# A minibinder for a Sphingomonadaceae NIPSNAP domain-containing protein

The target was a NIPSNAP domain-containing protein from Sphingomonadaceae. Its site consisted of a helical surface, neighboring strands and a few loop residues.

Target sequence: MAYFIYTEVTLKLGKMPEYAAMMRELAPYMARNGWTLIQALQPVTGDFSKLIHVWELAEFADVERGLAACATPEGQAILAPMADLVAAESITIMARTDYI

Starting binder, 91 residues: SAEQLKQGLIEFSPEDLVSTARGLARFIRKASPKDRKDIKRFARVLLKAYAEKAESLLNGGGKLSPEAKAKIKRNGKEVKSTVAKIEKVPN

Predicted complex (target, then binder):
Amino acid sequence: MAYFIYTEVTLKLGKMPEYAAMMRELAPYMARNGWTLIQALQPVTGDFSKLIHVWELAEFADVERGLAACATPEGQAILAPMADLVAAESITIMARTDYI
Amino acid sequence: SAEQLKQGLIEFSPEDLVSTARGLARFIRKASPKDRKDIKRFARVLLKAYAEKAESLLNGGGKLSPEAKAKIKRNGKEVKSTVAKIEKVPN
């Protein structure tokens, strides 16, 4: 059963270039750990500081694999810029609805 | 590993950990037997992560209001009871 991680990221002002550079390293790393980035969306209108990410997971166990991967030395090295770039982040575990 | 998962979960806010526990308790009966085992393991580590984060916040010398401290403790009781409910669901 597929699961999804829905992430809302609030960037600090002017940090998109550095955030994009970090994400280009993070996305392949997370894919090796069961989280495939399938949507990475920025606002055209609304709150310009907010980004939306959707990650696809093949099974619930991949939630653990990806979160644990963030705690490894390699994950921590990639994520090191996060504190300087991101003001807030929320993460929601999701599954598909059955109405489509 | 469980320790690496806990370290990842400590980055979540206390409110996000509570919300996640509530959501898993509502969802687990819809999950497959295999996913139920994985959800239960995840929930056990989530409880440990909350307890560690709460201890750090309550003992860290930060200027928390009495209301904020009470909320952290109340949410701790809720997470513990919620994880107990998750554990009782048959696989």
């Amino acid at each position: 059963m597929a699961y999804f991680i829905y992430t809302e990221v609030t960037l600090k002002l002017g940090k998109m270039p550095e955030y994009a550079a970090m994400m280009r390293e993070l996305a392949p790393y997370m894919a090796r750990n069961g989280w495939t980035l399938i949507q990475a969306l920025q606002p055209v209108t609304g709150d310009f500081s907010k980004l939306i990410h959707v990650w696809e997971l093949a099974e619930f166990a991949d939630v653990e694999r990806g979160l644990a991967a963030c705690a490894t030395p390699e994950g921590q090295a990639i994520l090191a810029p996060m504190a300087d770039l991101v003001a807030a982040e929320s993460i929601t575990i999701m599954a598909r609805t059955d109405y489509i | 590993s469980a320790e690496q998962l806990k370290q990842g979960l400590i980055e979540f806010s206390p409110e996000d950990l509570v919300s996640t526990a509530r959501g898993l308790a509502r969802f687990i009966r819809k999950a497959s037997p295999k996913d139920r085992k994985d959800i239960k393991r995840f929930a056990r580590v989530l409880l440990k992560a909350y307890a560690e984060k709460a201890e750090s916040l309550l003992n860290g010398g930060g200027k928390l209001s009495p209301e904020a401290k009470a909320k952290i403790k109340r949410n701790g009781k809720e997470v513990k009871s919620t994880v107990a409910k998750i554990e009782k669901v048959p696989n």

All structures and outcomes here were computed, and none was checked by experiment. Each design added substitutions to the running best, initially the starting binder. Target residues are labeled as such, and all others belong to the binder.

## Helix 1 and the target's N-terminus

Predicted binding rose with Q4L+E11M+F27H, which became the running best. In helix 1, Q4 had touched only target A68, whereas L4 also reached target A71 and T72, a small patch suited to a nonpolar side chain. M11 grazed target C70 and Q76, where E11 had made no lasting contact. In helix 2, H27 gave up target A95 but hydrogen-bonded to target Y3, as D35 lost that partner. No single substitution could be credited.

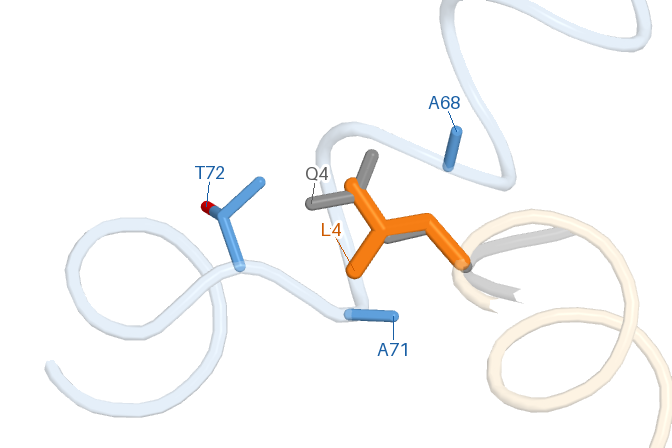
Q4L beside target A68, A71 and T72, with the old side chain gray, the new one orange and target residues blue. Each close-up shows one of several predicted models, with close polar atoms joined by dashes; the description keeps to bonds found in a majority of the models.

L4A+M11Q+K34M left the modelled hold on the target looser. A4 reached only target A68, Q11 lost methionine's light contacts, and uncharged M34 in helix 3 could not keep the salt bridge to target E59. Any of these losses could have mattered.

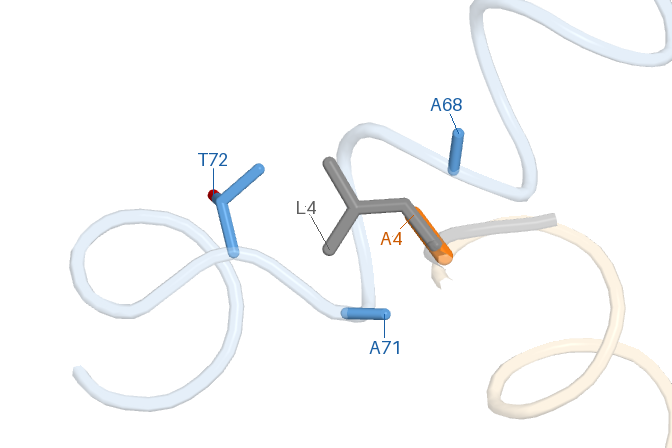
L4A beside target A68, A71 and T72.

## Helix 3 and the outlying surface

The prediction placed D38A+T82S level with the running best. A38 stayed against target F60 and A61 while removing a negative charge near target E59, so that repulsion apparently cost little. Position 82, in helix 4, lay outside the interface.

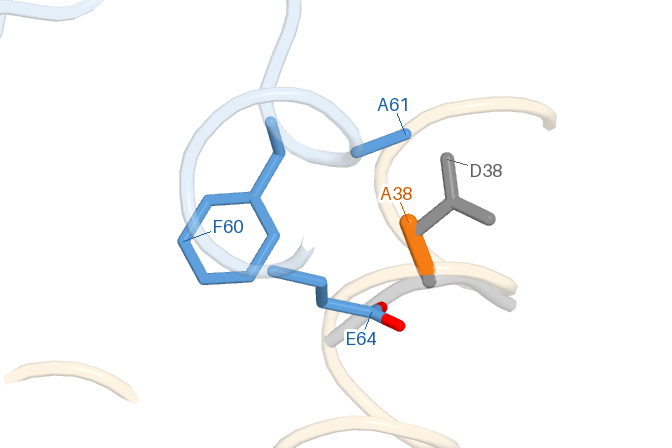
D38A beside target F60, A61 and E64.

Computed binding stayed about level with E55A+S81A. Neither position, in helices 3 and 4 respectively, engaged the target before or after.

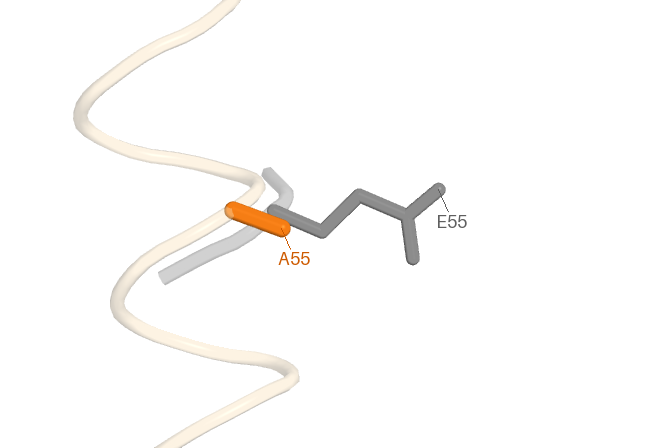
E55A, with no target residue near enough to draw.

A68E+K71R left the predicted hold much as it was. These binder helix 4 residues had no lasting target contact, so the added negative charge had no evident partner.

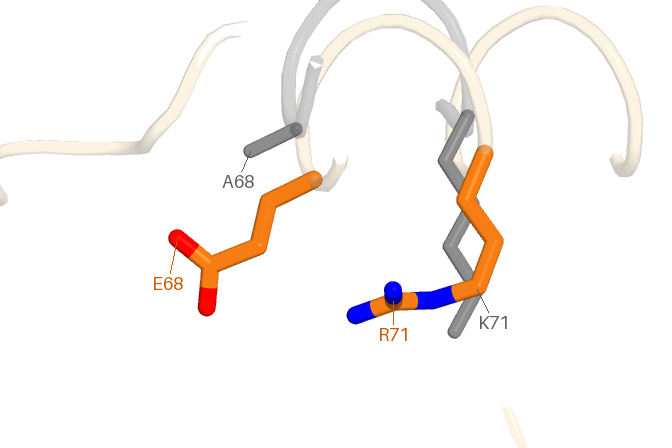
Binder A68E+K71R, with no target residue near enough to draw.

## Around target F60 and Y3

L4I+D38Y fell below the running best in the prediction. Isoleucine, branched closer to the backbone than leucine, kept target A68 but missed target A71 and T72. Y38 retained target A61 and lost target F60. Since alanine had been tolerated at 38, the ring may have been too bulky, though I4 was also a suspect.

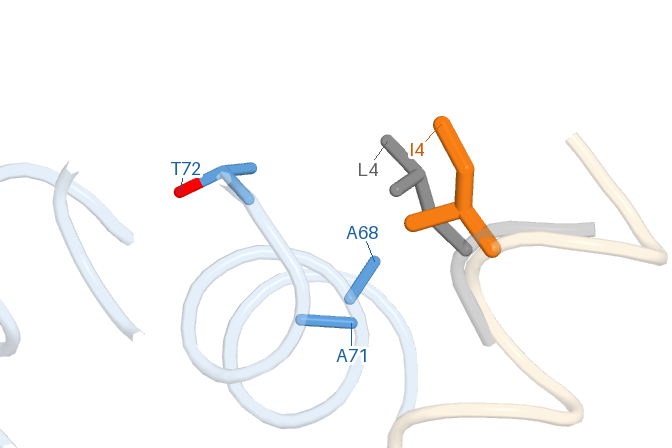
L4I beside target A68, A71 and T72.

Expected binding held roughly steady with H27F+R36K. F27 regained target A95 and lost the hydrogen bond to target Y3, which D35 took over. Position 36 made no lasting contact. This exchange suggested that histidine had not been the main source of the earlier gain.

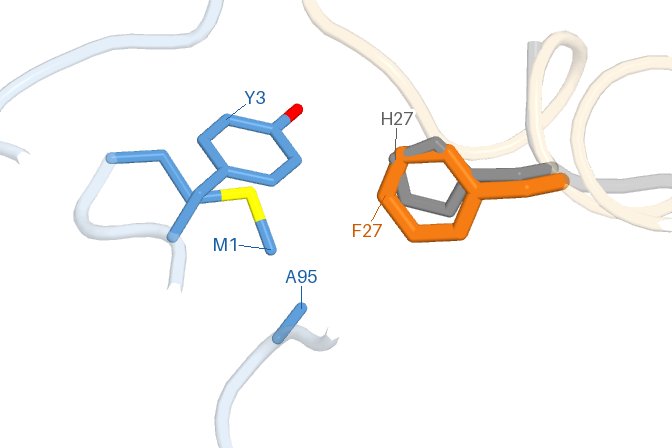
H27F beside target M1, Y3 and A95.

D16K+I39K left the modelled hold far looser. In helix 2, D16 had only brushed target E89, S90 and I91, while K16 hydrogen-bonded to target T92 and the backbone of target I91. In helix 3, K39 stayed against target F60 and bonded to target Y3, as did D35, while H27 lost that contact. Burying a charge in place of isoleucine beside an aromatic ring may have outweighed the new bonds.

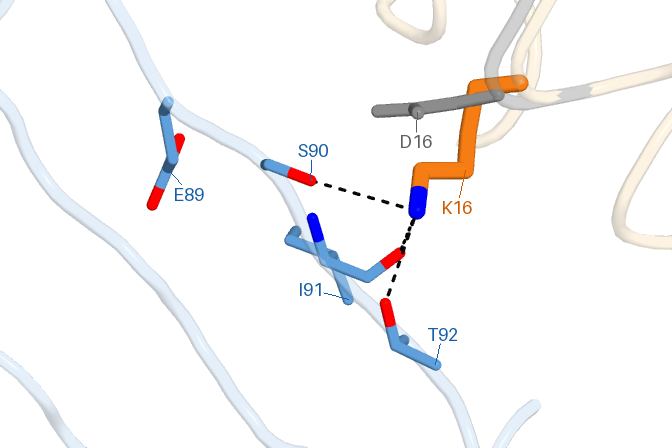
D16K beside target E89, S90, I91 and T92.

L9V+D38F was predicted to fall far below the running best. In helix 1, L9 had rested against target L67, which the shorter valine scarcely reached. F38, like Y38, kept target A61 but lost target F60. Both weakened nonpolar packing and misplaced bulk were plausible causes.

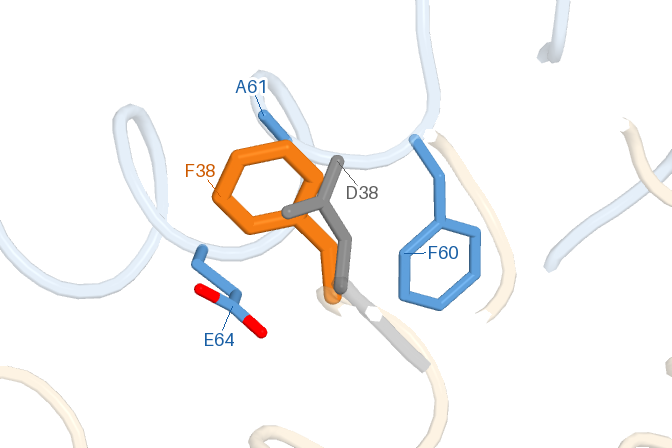
D38F beside target F60, A61 and E64.

## The binder's loops

Predicted binding stayed about level with R36K+G61D+K63T. Neither position 36 nor loop positions 61 and 63 engaged the target, and a new hydrogen bond from D35 to target Y3 brought no clear benefit.

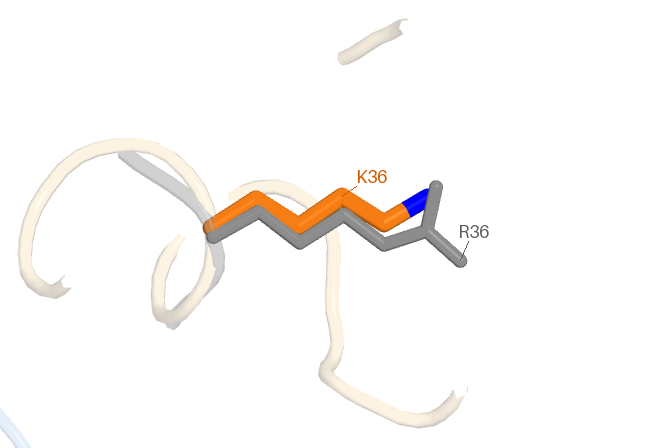
R36K, with no target residue near enough to draw.

F12M+G61D left the computed hold tighter and became the running best. In the loop after helix 1, M12 touched target L67 and I91, as F12 had, and D16 settled against target S90. D61 made no contact and had just appeared in a neutral design, making M12 the likelier cause. Its flexible chain may have fitted these aliphatic partners better than a rigid ring.

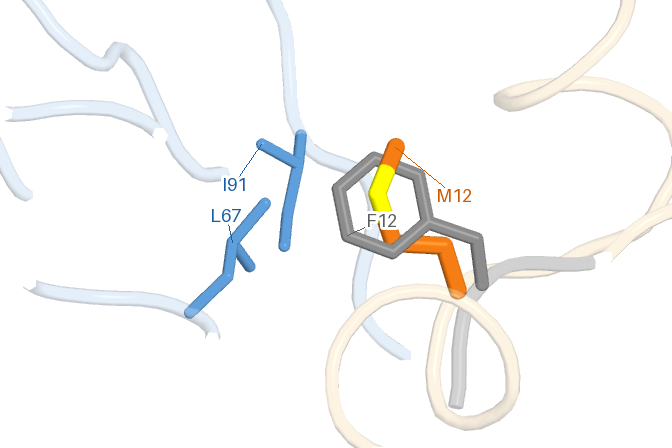
F12M beside target L67 and I91.

M12F+K34L came out below the new running best in the prediction. F12 kept the same partners, while L34 lost the salt bridge to target E59 and D35 gained a hydrogen bond to the backbone of target F60. The result fitted a preference for M12, for K34 or for both.

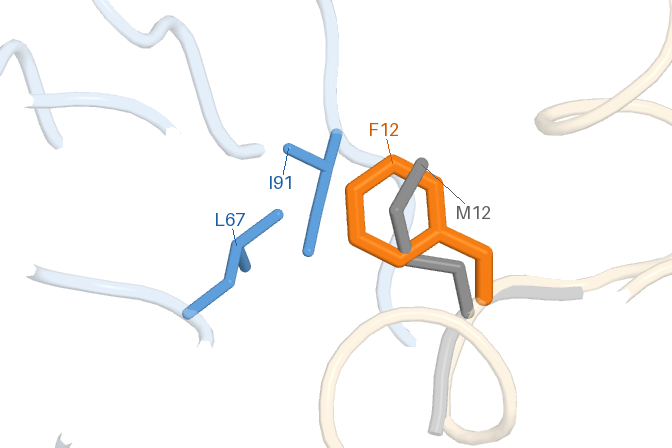
M12F beside target L67 and I91.

## Around target L67 and the adjacent strand

Modelled binding dropped sharply with L5N+L9W. In helix 1, L5 had lain against target E64 and L67, but polar N5 held neither. W9 still touched target L67, yet L4 lost target T72, M11 lost target C70 and M12 lost target L67. Losing the leucine at 5 or accommodating tryptophan may have unseated the helix.

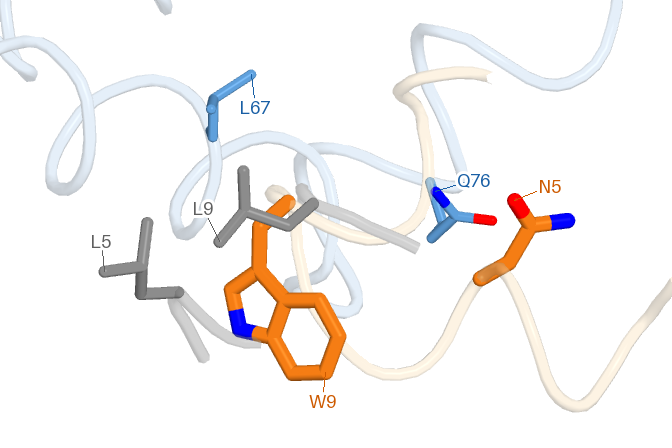
L5N+L9W beside target L67 and Q76, with the old binder laid onto the new pose.

S1R+D16Q left the predicted hold looser. Position 1, at the binder's tip, only skimmed target E64 either way. Q16 stayed against target S90 but lacked the hydrogen bond that D16 by then made to the backbone of target I91, and M12 lost target L67. The short aspartate may have helped position this region.

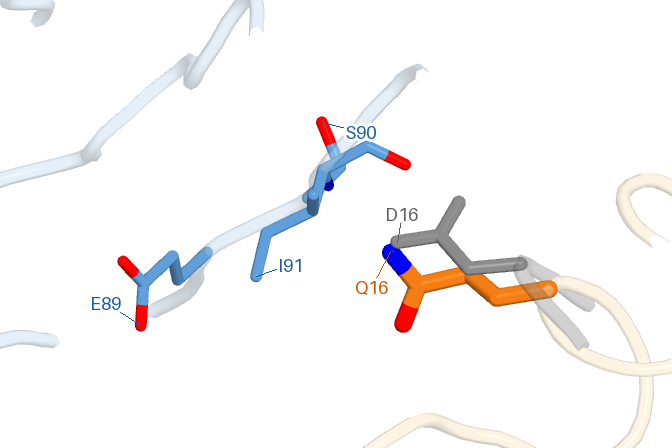
D16Q beside target E89, S90 and I91.

The prediction put L5F+G8Q+K34L far below the running best. F5 kept leucine's partners, and L34 again lost the salt bridge. In helix 1, Q8 pressed against target L67 and A71, which glycine had only grazed. Meanwhile L9 and M12 lost target L67, and M11 lost target C70, suggesting that added bulk propped the helix away.

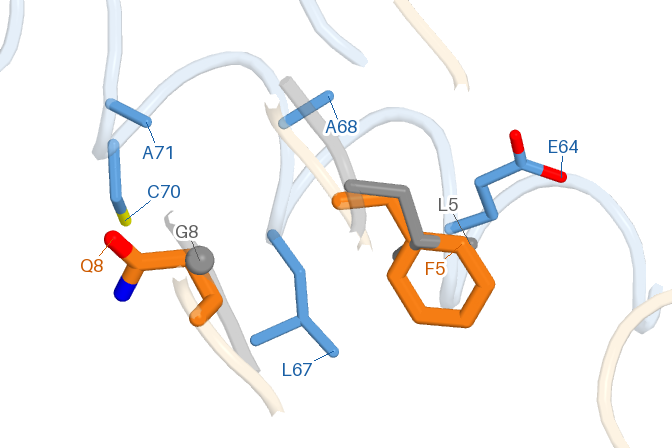
L5F+G8Q beside target E64, L67, A68, C70 and A71.

Computed binding dropped steeply with G8E+A31I. Loop residue I31 only brushed target M1 and Y3, a small change from alanine. E8 put a charged side chain against target L67, C70 and A71, while L4 lost target T72, L9 lost target L67 and M11 lost target C70. Both designs that enlarged position 8 thus disturbed its neighbors, suggesting that glycine allowed a close approach, though neither tested it alone.

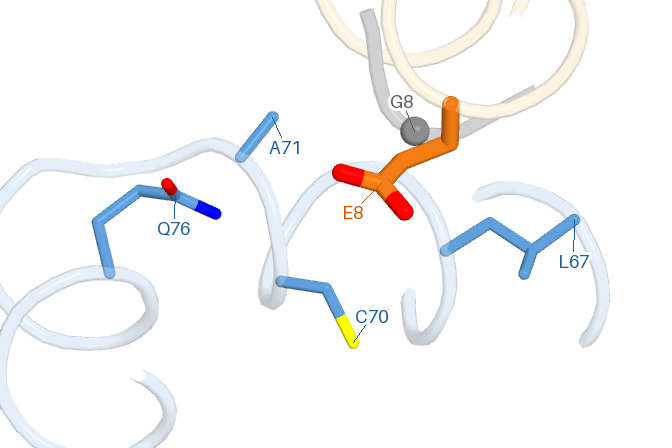
G8E beside target L67, C70, A71 and Q76.

## The whole interface

The best design carried Q4L+E11M+F12M+F27H+G61D. It had a confidently modelled interface and was predicted to bind better than the start.

Final sequence: SAELLKQGLIMMSPEDLVSTARGLARHIRKASPKDRKDIKRFARVLLKAYAEKAESLLNGDGKLSPEAKAKIKRNGKEVKSTVAKIEKVPN

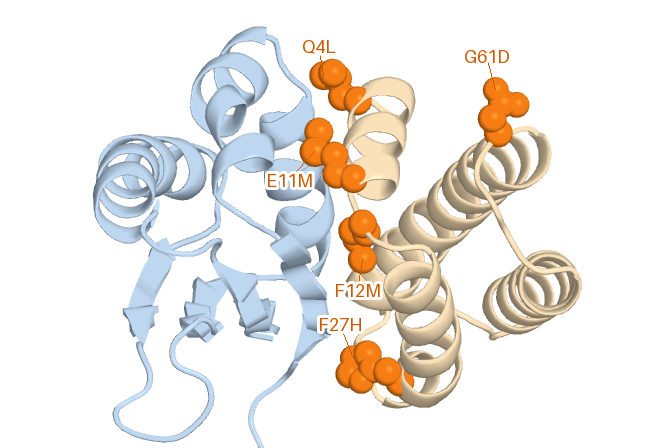
The final complex, with the target pale blue, the binder pale orange and side chains that differ from the start as orange spheres.

The predictions favored a close, nonpolar fit along the target's helix: L4 over target A68, A71 and T72, L5 and L9 against target L67, M11 at target C70, and M12 between target L67 and I91. G8 appeared to leave room for that fit.

Hydrophobic L24, I39 and F42 covered target F60, though L24 and F42 were never varied. Polar contacts completed the site: D16 bonded to the backbone of target I91, K34 paired with target E59, and the untested R41 paired with target E64. Position 27 accepted histidine or phenylalanine beside target Y3, and changes outside the interface made little predicted difference.

Although the substitutions came in combinations, the predictions argued against side chains at 8, aromatic rings at 5, 9 or 38, lysine at 39, replacing the leucines of helix 1, and giving up D16 or K34.